Researcher: The target is an ImmA/IrrE family metallo-endopeptidase from Lactobacillus.

Target sequence: MMDRTFSYLKKLASNLGVTIRYSYKMNNTTPSVYDQYSNQIVLNMNATDMLFQFAHEIAHSLTRESCLLYKTSNIFHSKAEYEANSLAIKILKDFYFKDVEIENRGIDNFMLYYKIPYNFWDLCMTA

Starting antibody Fv, numbered sequentially along each chain: VH: QVQLQQSGAELVKPGASVKLSCKASGYTFTYHNMNWVRQRPEQGLEWIGWINPGNGNTQYNEKFKGKATLTTDTSSSTAYMQLSRLTSEDSAVYFCARLFNGAYLDYWGQGTLVTVSA VL: DIVMTQSPATLSVTPGDRVSLSCRASQSVVILLHWYQQKSHESPRLLIKYADKLASGIPSRFSGSGSGSDFTLSINSVEPEDVGVYYCQNTYFLPKTFGAGTKLELK

Folding the sequences together gives this model.
């Protein structure tokens, strides 16, 4: 599942025209980033939640208009991050549960698998 | 403001090659992949492929590999598509279209008619 | 390759009608499904992005809905200038496949 998710996200980024730079030298607490000008993700391969970060940065590539608003206020900061997290969770849920009937979808195991913080529990239930 | 101006109609013989152009204006050319789409007479839209003008990377619909070659000239903000070994099945209108957010085609050129005549 | 199935192939309408056009993907495309309008002898025009977001300059009578593999384009009151062909497009997978189109025509 871990290798399959990574391969899936790599293929998705490629399909979206997003390039990836893999970093093996960053601290495990340093966040991955999306650079809108080069359309490139710098992915921290040492991060404990690397796959969630990867999906999150892919989501930023799809919401560039929200990123421009991000610079204008803290409210737009929160909205842009919420939108990116919502889309990232949607991408990961679609992959993780693709062959699982809806009544059998265990959200707790999904969140544990991707190291998603429990403050996103409601978003994981509704996305 | 954003404009994609395509080259004029082409009349060519079977077996020949043709190079179509798409000149972009009103935006930073290297920030957005340029897509190409085929529409044969009275038929739908077929995605051919795209090119990233910033790094030259391409992706093609497998159906068009070996048929279409995508290039750009960033100094003139122009994308090109060469179609090789033309047959009557290649007679179509060819559109260029700008990819926004890696996701959707927000601006389209006017189309270039290519007619392959024996 | 992902298959995008549009129905109906042709839809004959009277101005003022509310209409719905269907697009089904053979695999989930999440929300990377977009709608285009092509009028006779014109280039396609973006109508709806990300399944349900209205593109700039598009009249509010157009709307989109759906997620995953089933998507709908709605026109709540058709006008004569809406005649044309409507295409859905997947941009989640390669190739960036279009549906075959739905032709909207006046009775």
């Amino acid at each position: 599942m871990m290798d399959r998710t990574f391969s899936y996200l790599k293929k998705l980024a490629s399909n979206l025209g997003v390039t990836i730079r893999y970093s093996y030298k960053m601290n495990n607490t340093t966040p991955s980033v999306y650079d809108q000008y080069s359309n490139q993700i710098v992915l921290n391969m040492n991060a404990t939640d690397m796959l969630f970060q990867f999906a999150h940065e892919i989501a930023h590539s799809l919401t560039r208009e929200s990123c421009l608003l991000y610079k204008t206020s803290n409210i737009f900061h929160s909205k842009a991050e919420y939108e990116a997290n919502s889309l990232a969770i949607k991408i990961l849920k679609d992959f993780y549960f693709k062959d699982v009937e809806i009544e059998n979808r265990g959200i707790d195991n999904f969140m544990l698998y991707y190291k998603i913080p429990y403050n996103f529990w409601d978003l994981c239930m509704t996305a | 403001q954003v404009q994609l101006q395509q080259s004029g109609a082409e009349l060519v013989k079977p077996g020949a090659s043709v190079k179509l152009s798409c000149k972009a204006s009103g935006y930073t050319f290297t920030y957005h992949n340029m897509n190409w789409v085929r529409q044969r007479p009275e038929q739908g839209l077929e995605w051919i492929g795209w090119i990233n003008p910033g790094n030259g990377n391409t992706q093609y619909n497998e159906k068009f590999k070996g048929k279409a070659t995508l290039t750009t000239d960033t100094s003139s903000s122009t994308a090109y598509m060469q179609l090789s070994r033309l047959t009557s099945e290649d007679s179509a209108v060819y559109f260029c279209a700008r990819l926004f957010n890696g996701a959707y085609l927000d601006y389209w050129g006017q189309g270039t008619l290519v007619t392959v005549s024996a | 390759d992902i298959v995008m199935t549009q129905s109906p192939a042709t839809l004959s309408v009277t101005p003022g009608d509310r209409v719905s056009l269907s697009c089904r993907a053979s695999q989930s495309v999440v929300i990377l499904l977009h709608w285009y309008q092509q009028k006779s002898h014109e280039s396609p025009r973006l109508l709806i992005k990300y399944a349900d977001k209205l593109a700039s300059g598009i009249p509010s009578r157009f709307s989109g809905s759906g997620s995953g593999s089933d998507f709908t384009l709605s026109i709540n009151s058709v006008e004569p200038e809406d005649v044309g062909v409507y295409y859905c497009q997947n941009t989640y997978f390669l190739p960036k496949t279009f549906g075959a189109g739905t032709k909207l025509e006046l009775k």

Modeller: Every structure and effect on binding here is a computed estimate, and none has been measured.

Researcher: The first design is heavy-chain N33M, in CDR-H1, where Asn33 only grazes target Gly17. Is binding diminished?

Modeller: No, it is predicted to be enhanced, and this becomes the incumbent. Met33 lightly touches target Leu16 and Asn39. A flexible nonpolar side chain may suit that surface, though such faint contacts explain little.

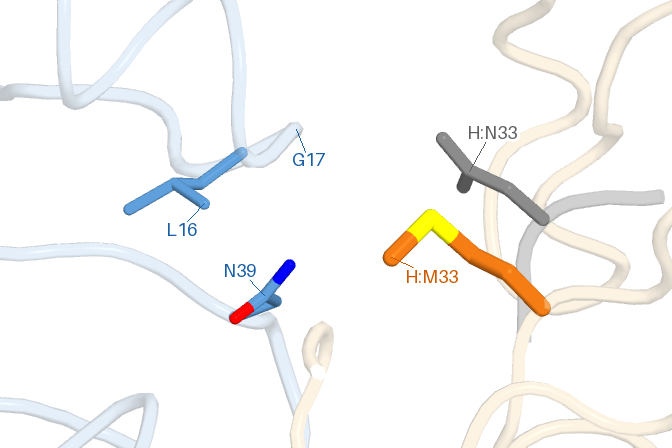
Heavy-chain N33M near target Leu16, Gly17 and Asn39, with the old side chain gray, the new one orange and target residues blue. The close-ups each come from a single predicted structure, whose polar contacts are dashed; only those that persist from model to model count as bonds in the text.

Researcher: Next are light-chain Y92F and K96Y, in CDR-L3. Tyr92 hydrogen-bonds to target Tyr8 and rests against Tyr8 and Leu12, while Lys96 hydrogen-bonds to the backbone of target Asn15. Is this variant a poorer binder than the incumbent?

Modeller: Yes, it is predicted to be far poorer, and both replacements are dropped. The antibody has no reliable placement on the target, so there are no new contacts to read. Losing a hydroxyl and swapping a slender amine for a bulky ring could disrupt both hydrogen bonds, but this design cannot divide the blame.

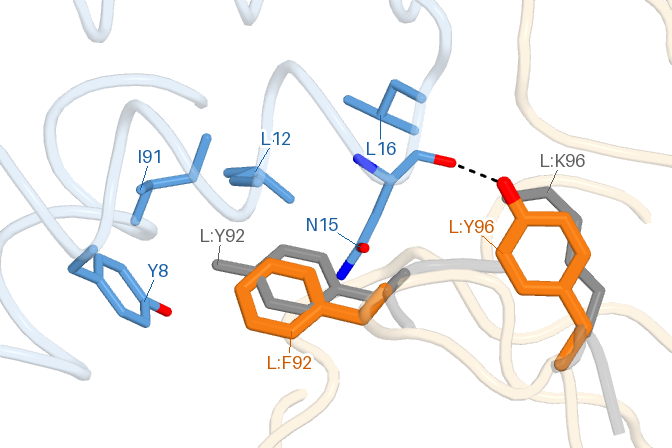
Light-chain Y92F and K96Y with target Tyr8, Leu12, Asn15, Leu16 and Ile91.

Researcher: Heavy-chain Leu105, in CDR-H3, has no lasting contact with the target. If the incumbent acquires L105T, which way would binding move?

Modeller: Upward, by the prediction, so the replacement is kept. Thr105 also stays clear of the target, although light-chain Tyr50 now packs against target Leu62. Any benefit is presumably indirect, perhaps through how the loop sits.

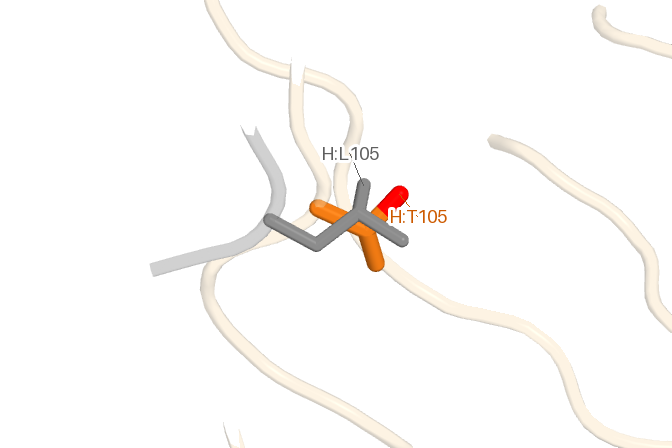
Heavy-chain L105T, with no target residue near enough to draw.

Researcher: Also in CDR-H3, take heavy-chain N101T with G102R. Asn101 hydrogen-bonds to the target's Leu62 backbone and to Arg64, which it also lies against. Gly102 just brushes target Leu16. Is binding lost?

Modeller: Yes, predicted binding declines sharply, and the incumbent stays. Thr101 keeps the Leu62 bond and packs against Leu62 and Arg64, but loses the bond to Arg64. Arg102 contacts Leu16 and hydrogen-bonds to target Asn39, yet brings its positive charge close to Arg64. Heavy-chain Met33 also loses its packing on target Gly17, and light-chain Lys96 its bond to target Asn15. Repulsion and crowding are plausible causes, though the threonine may contribute.

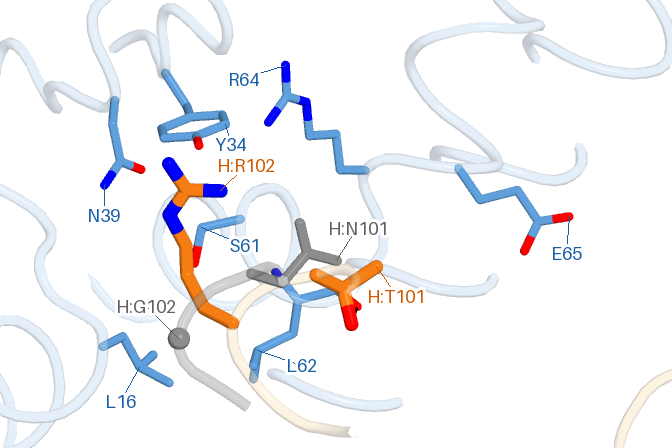
Heavy-chain N101T and G102R with target Leu16, Tyr34, Asn39, Ser61, Leu62, Arg64 and Glu65.

Researcher: Would heavy-chain T105L, restoring the leucine, count as affinity-maturing when paired with light-chain D52S in CDR-L2? Neither Thr105 nor Asp52 touches the target consistently.

Modeller: No, the pair erodes predicted affinity and is discarded. Neither new residue makes a steady contact either, so the contacts leave the decline unexplained.

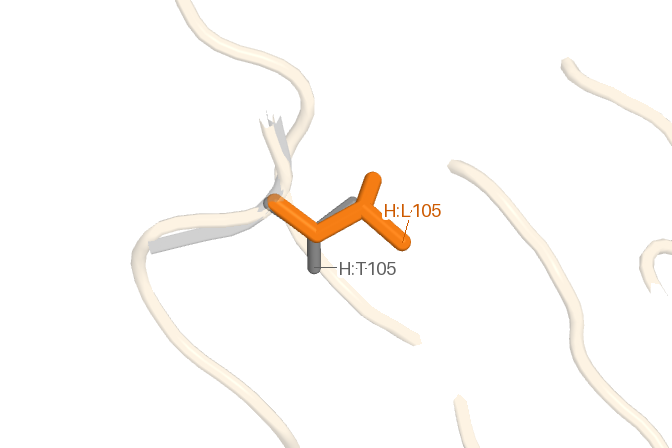
Heavy-chain T105L, shown without target residues because none is close.

Researcher: Heavy-chain Trp50, in CDR-H2, lies against target Gly17, and light-chain Phe93, in CDR-L3, skims target Asn15. Is binding diminished with heavy-chain W50S and light-chain F93Y?

Modeller: No, it is predicted to be about the same, and the incumbent is retained. Ser50 has no lasting contact, and Tyr93 only brushes target Tyr8 and Asn15. Heavy-chain Met33 loses its packing on Gly17, while heavy-chain Gln59 gains a hydrogen bond to the Asn15 backbone. Either the large ring is dispensable or the new contacts compensate for it.

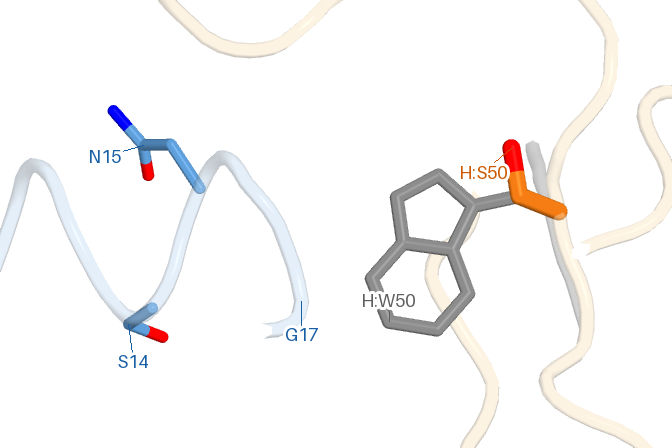
Heavy-chain W50S with target Ser14, Asn15 and Gly17.

Researcher: Now heavy-chain Y31R with light-chain K96R. Tyr31, in CDR-H1, makes glancing contact with target Arg64, and Lys96 has its bond to the target's Asn15 backbone. Is this a poorer binder?

Modeller: No, it is predicted to be a better one, and both replacements carry forward. Arg31 lightly touches target Tyr37, and Arg96 keeps the Asn15 bond. Arginine offers more hydrogen-bond donors than lysine and may meet a backbone carbonyl more easily, but the contacts change little and neither replacement can claim the gain alone.

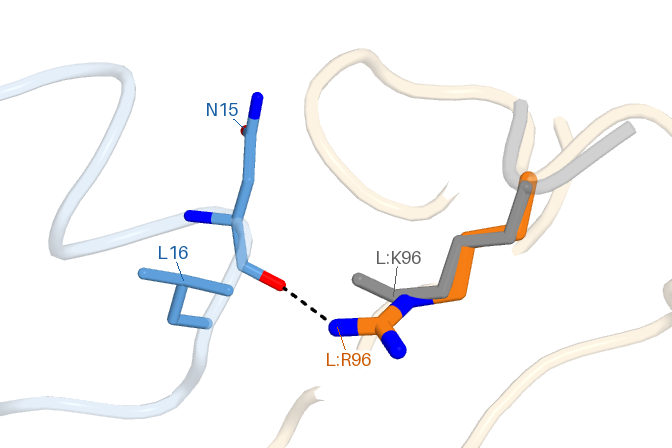
Light-chain K96R with target Asn15 and Leu16.

Researcher: Heavy-chain Asn101 currently hydrogen-bonds to the target's Leu62 backbone and sits against Leu62 and Arg64. Where would binding go with N101G?

Modeller: Downward, most likely, so asparagine stays. Gly101 merely grazes target Ser61, Leu62 and Arg64, and the hydrogen bond is gone. Removing the side chain probably leaves a gap, and glycine may also loosen the loop.

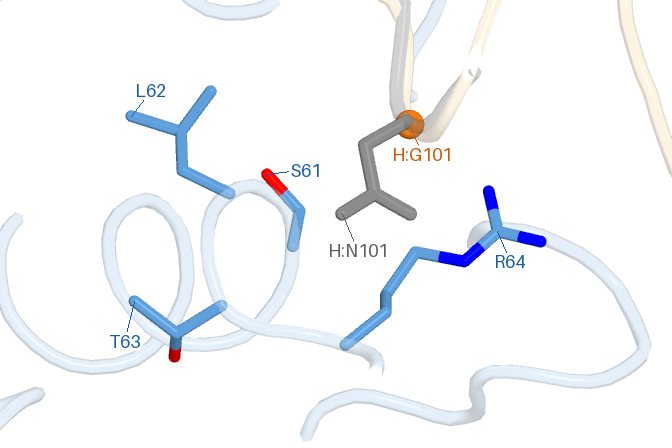
Heavy-chain N101G with target Ser61, Leu62, Thr63 and Arg64.

Researcher: Consider light-chain S28N with Y92F. Ser28, in CDR-L1, hydrogen-bonds to target Asp94. Tyr92 has its bond to target Tyr8, its packing against Tyr8 and Leu12, and a bond from its own backbone to target Asn15. Is binding lost?

Modeller: Yes, modelled binding declines, and neither is kept. Asn28 touches Asp94 without bonding to it. Phe92 preserves the packing and backbone bond but loses the bond to Tyr8. New contacts with target Lys90, packing by light-chain Ile31 and a hydrogen bond from light-chain Ser67, apparently cannot offset the two lost bonds. Since Phe92 allows a defined complex here, K96Y may have driven the earlier collapse, although the backgrounds differ.

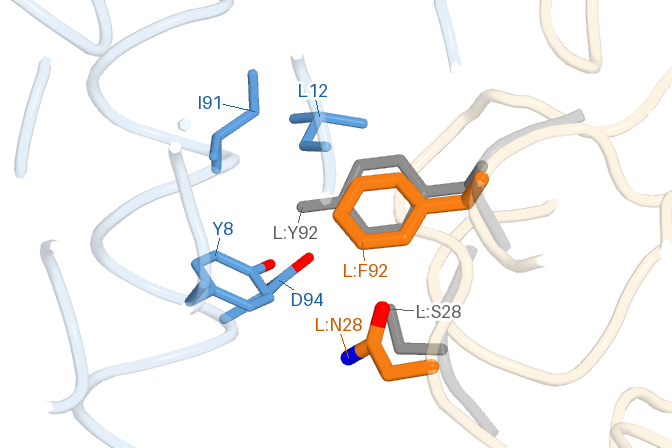
Light-chain Y92F and S28N with target Tyr8, Leu12, Ile91 and Asp94.

Researcher: Would light-chain Y92L alone, replacing that tyrosine against target Tyr8, Leu12 and Asn15, mature affinity?

Modeller: No, predicted affinity falls, and tyrosine remains. Leu92 keeps only the packing against Leu12. Greasiness alone seems insufficient on this helix, where tyrosine supplies both a broad ring and a hydroxyl for Tyr8.

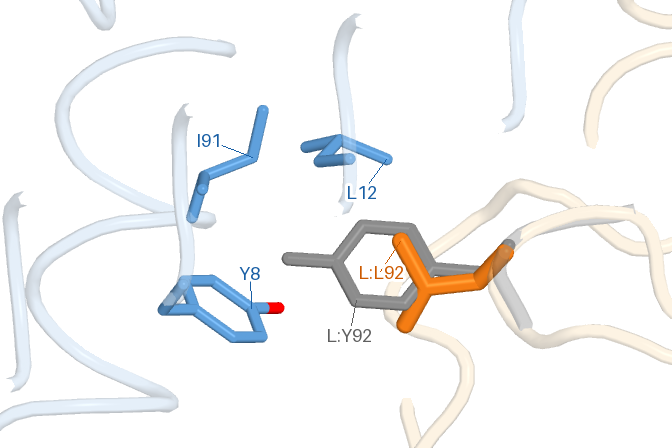
Light-chain Y92L with target Tyr8, Leu12 and Ile91.

Researcher: Light-chain Tyr50, in CDR-L2, leans on target Leu62 and hydrogen-bonds to its backbone. Is binding diminished in the Y50V variant?

Modeller: Yes, the prediction has it greatly diminished, and the incumbent stands. Val50 scarcely reaches Leu62. Heavy-chain Asn101 also loses its packing and bond there, bonding instead to the backbone of target Ser61. Valine is short and has no hydroxyl, and the loss seems to unsettle both chains' hold on Leu62.

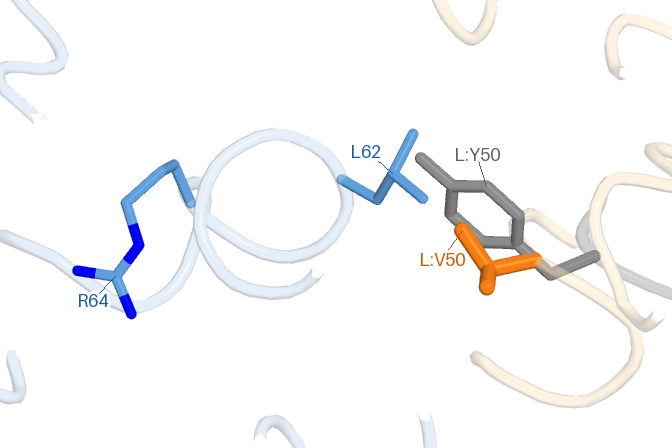
Light-chain Y50V with target Leu62 and Arg64.

Researcher: Light-chain Arg96 hydrogen-bonds to the target's Asn15 backbone. Is the R96P variant a poorer binder?

Modeller: Yes, it is expected to be poorer, so arginine is retained. Pro96 makes no lasting target contact. Proline has neither the reach nor a donor for that bond, and it may also reshape CDR-L3.

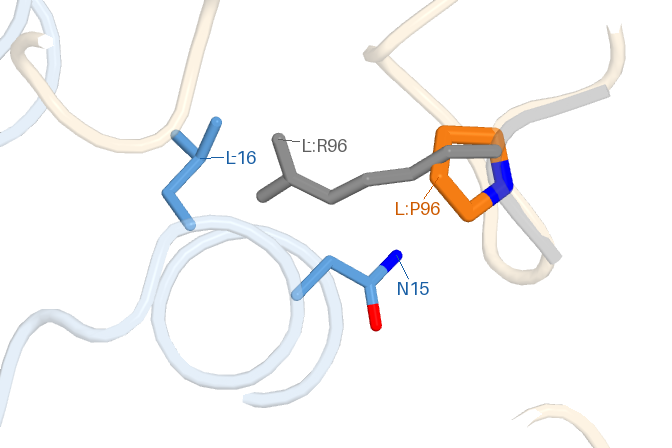
Light-chain R96P with target Asn15 and Leu16.

Researcher: Suppose the incumbent acquires heavy-chain F100A and G102N. In CDR-H3, Phe100 now has no consistent target contact, and Gly102 just brushes target Leu16. Which way would binding move?

Modeller: Upward, most likely, and this becomes the incumbent. Ala100 stays off the target, while Asn102 packs against Leu16 and hydrogen-bonds to target Asn39 and the Ser61 backbone. A compact, neutral amide plausibly fills this spot without the charge that arginine brought near target Arg64. Trimming Phe100 may help too, as the two replacements are not separated.

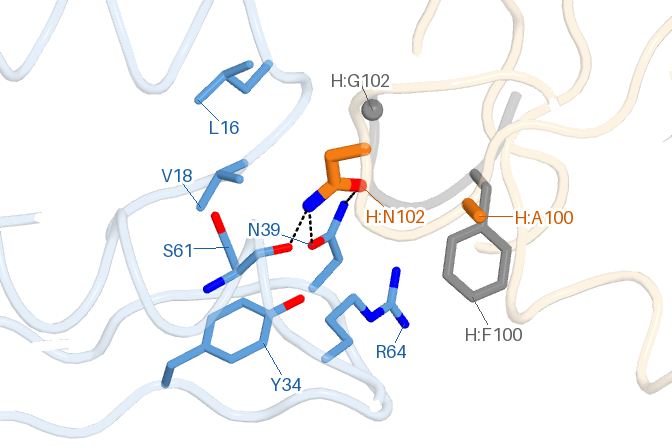
Heavy-chain G102N and F100A with target Leu16, Val18, Tyr34, Asn39, Ser61 and Arg64.

Researcher: Next come light-chain V30I and R96K. Val30, in CDR-L1, rests on target Lys90 and Asp94, and Arg96 bonds to the target's Asn15 backbone. Is binding lost?

Modeller: Yes, computed binding declines, and both are set aside. Ile30 adds contact with target Ile91, and Lys96 keeps the Asn15 bond. However, heavy-chain Asn102 loses its packing on target Leu16, and light-chain Tyr50 its packing on target Leu62. The bulkier isoleucine may shift the fit, or arginine may suit position 96 better, as the earlier pair containing K96R would also suggest.

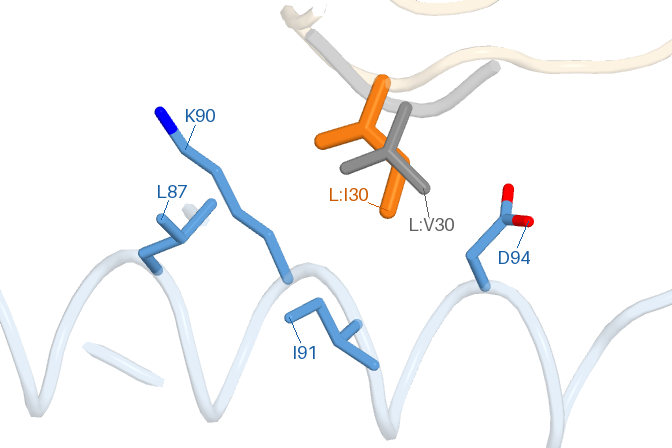
Light-chain V30I with target Leu87, Lys90, Ile91 and Asp94.

Researcher: Heavy-chain Met33 lies against target Gly17. Would reverting it with M33N be affinity-maturing?

Modeller: No, predicted affinity stays roughly flat, and methionine is kept. Asn33 has no steady contact. Heavy-chain Tyr104 loses a hydrogen bond to target Glu65, and light-chain Tyr50 its packing on target Leu62, at little apparent cost. Methionine's early advantage may depend on the surrounding residues.

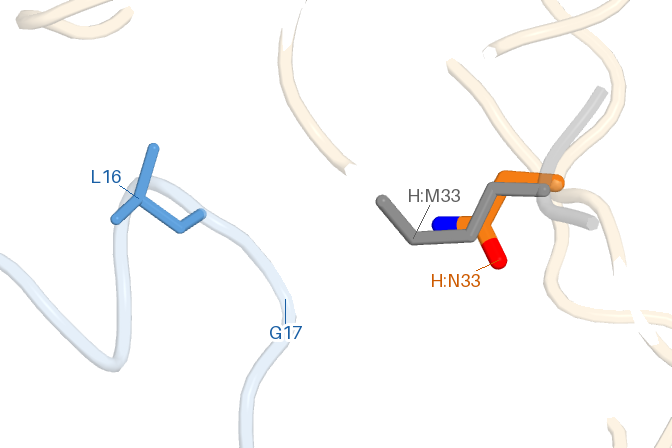
Heavy-chain M33N with target Leu16 and Gly17.

Researcher: Heavy-chain Thr105 still has no lasting target contact. Is binding diminished by T105L on its own?

Modeller: No, it is predicted to be essentially undiminished, and the incumbent stays. Leu105 also remains off the target. Heavy-chain Asn102 and light-chain Tyr50 lose their packing on target Leu16 and Leu62 respectively, so those losses alone need not be costly. Threonine's earlier benefit seems to depend on context.

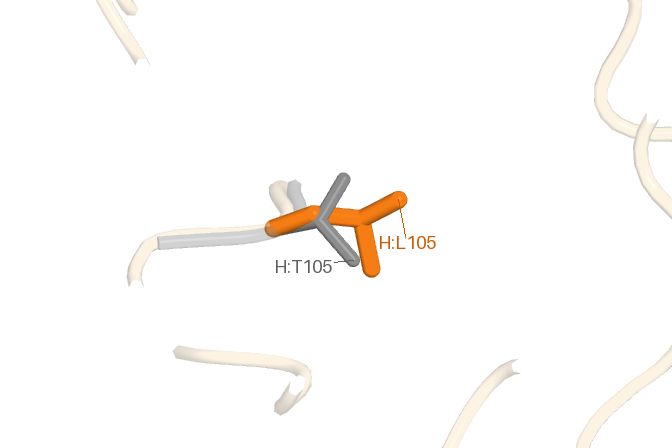
Heavy-chain T105L, with no target residue within drawing range.

Researcher: Which design is best overall?

Modeller: The one carrying heavy-chain Y31R, N33M, F100A, G102N and L105T with light-chain K96R. It is predicted to bind far better than the starting antibody, with a confidently modelled interface.

Final sequence: VH: QVQLQQSGAELVKPGASVKLSCKASGYTFTRHMMNWVRQRPEQGLEWIGWINPGNGNTQYNEKFKGKATLTTDTSSSTAYMQLSRLTSEDSAVYFCARLANNAYTDYWGQGTLVTVSA VL: DIVMTQSPATLSVTPGDRVSLSCRASQSVVILLHWYQQKSHESPRLLIKYADKLASGIPSRFSGSGSGSDFTLSINSVEPEDVGVYYCQNTYFLPRTFGAGTKLELK

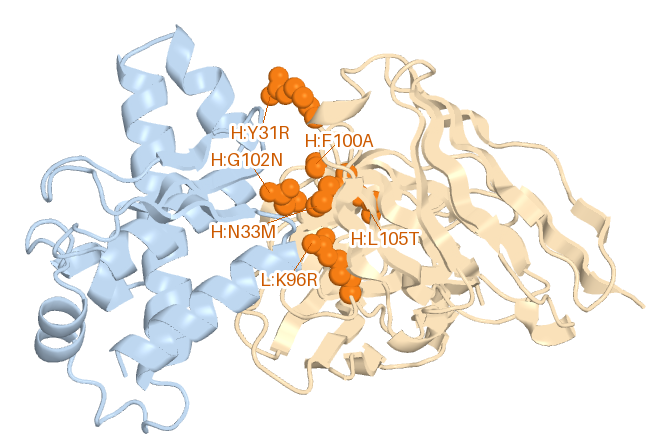
The final complex, with the target pale blue, the antibody pale orange and side chains that differ from the start as orange spheres.

Researcher: What does this target want from a binder?

Modeller: The predictions favor side chains that hydrogen-bond to its exposed backbone. Around target Ser61 to Arg64, that means tyrosine at light-chain 50 and compact, neutral asparagines at heavy-chain 101 and 102, the latter also reaching target Asn39. The Asn15 backbone favors a long donor at light-chain 96, probably arginine, and target Tyr8 and Leu12 favor tyrosine at light-chain 92.

Light-chain Ser28 and Val30 meet target Asp94 and are best left small, though they were changed only in pairs. The salt bridge between light-chain Lys49 and target Glu65 is present at the start and end but untested. Heavy-chain 33, 105 and possibly 50 look more tolerant.

The predictions argue against shrinking either light-chain tyrosine, glycine at heavy-chain 101 and proline at light-chain 96. On evidence from paired replacements, they also disfavor a bulky ring at light-chain 96 and a long, positively charged side chain at heavy-chain 102, beside target Arg64.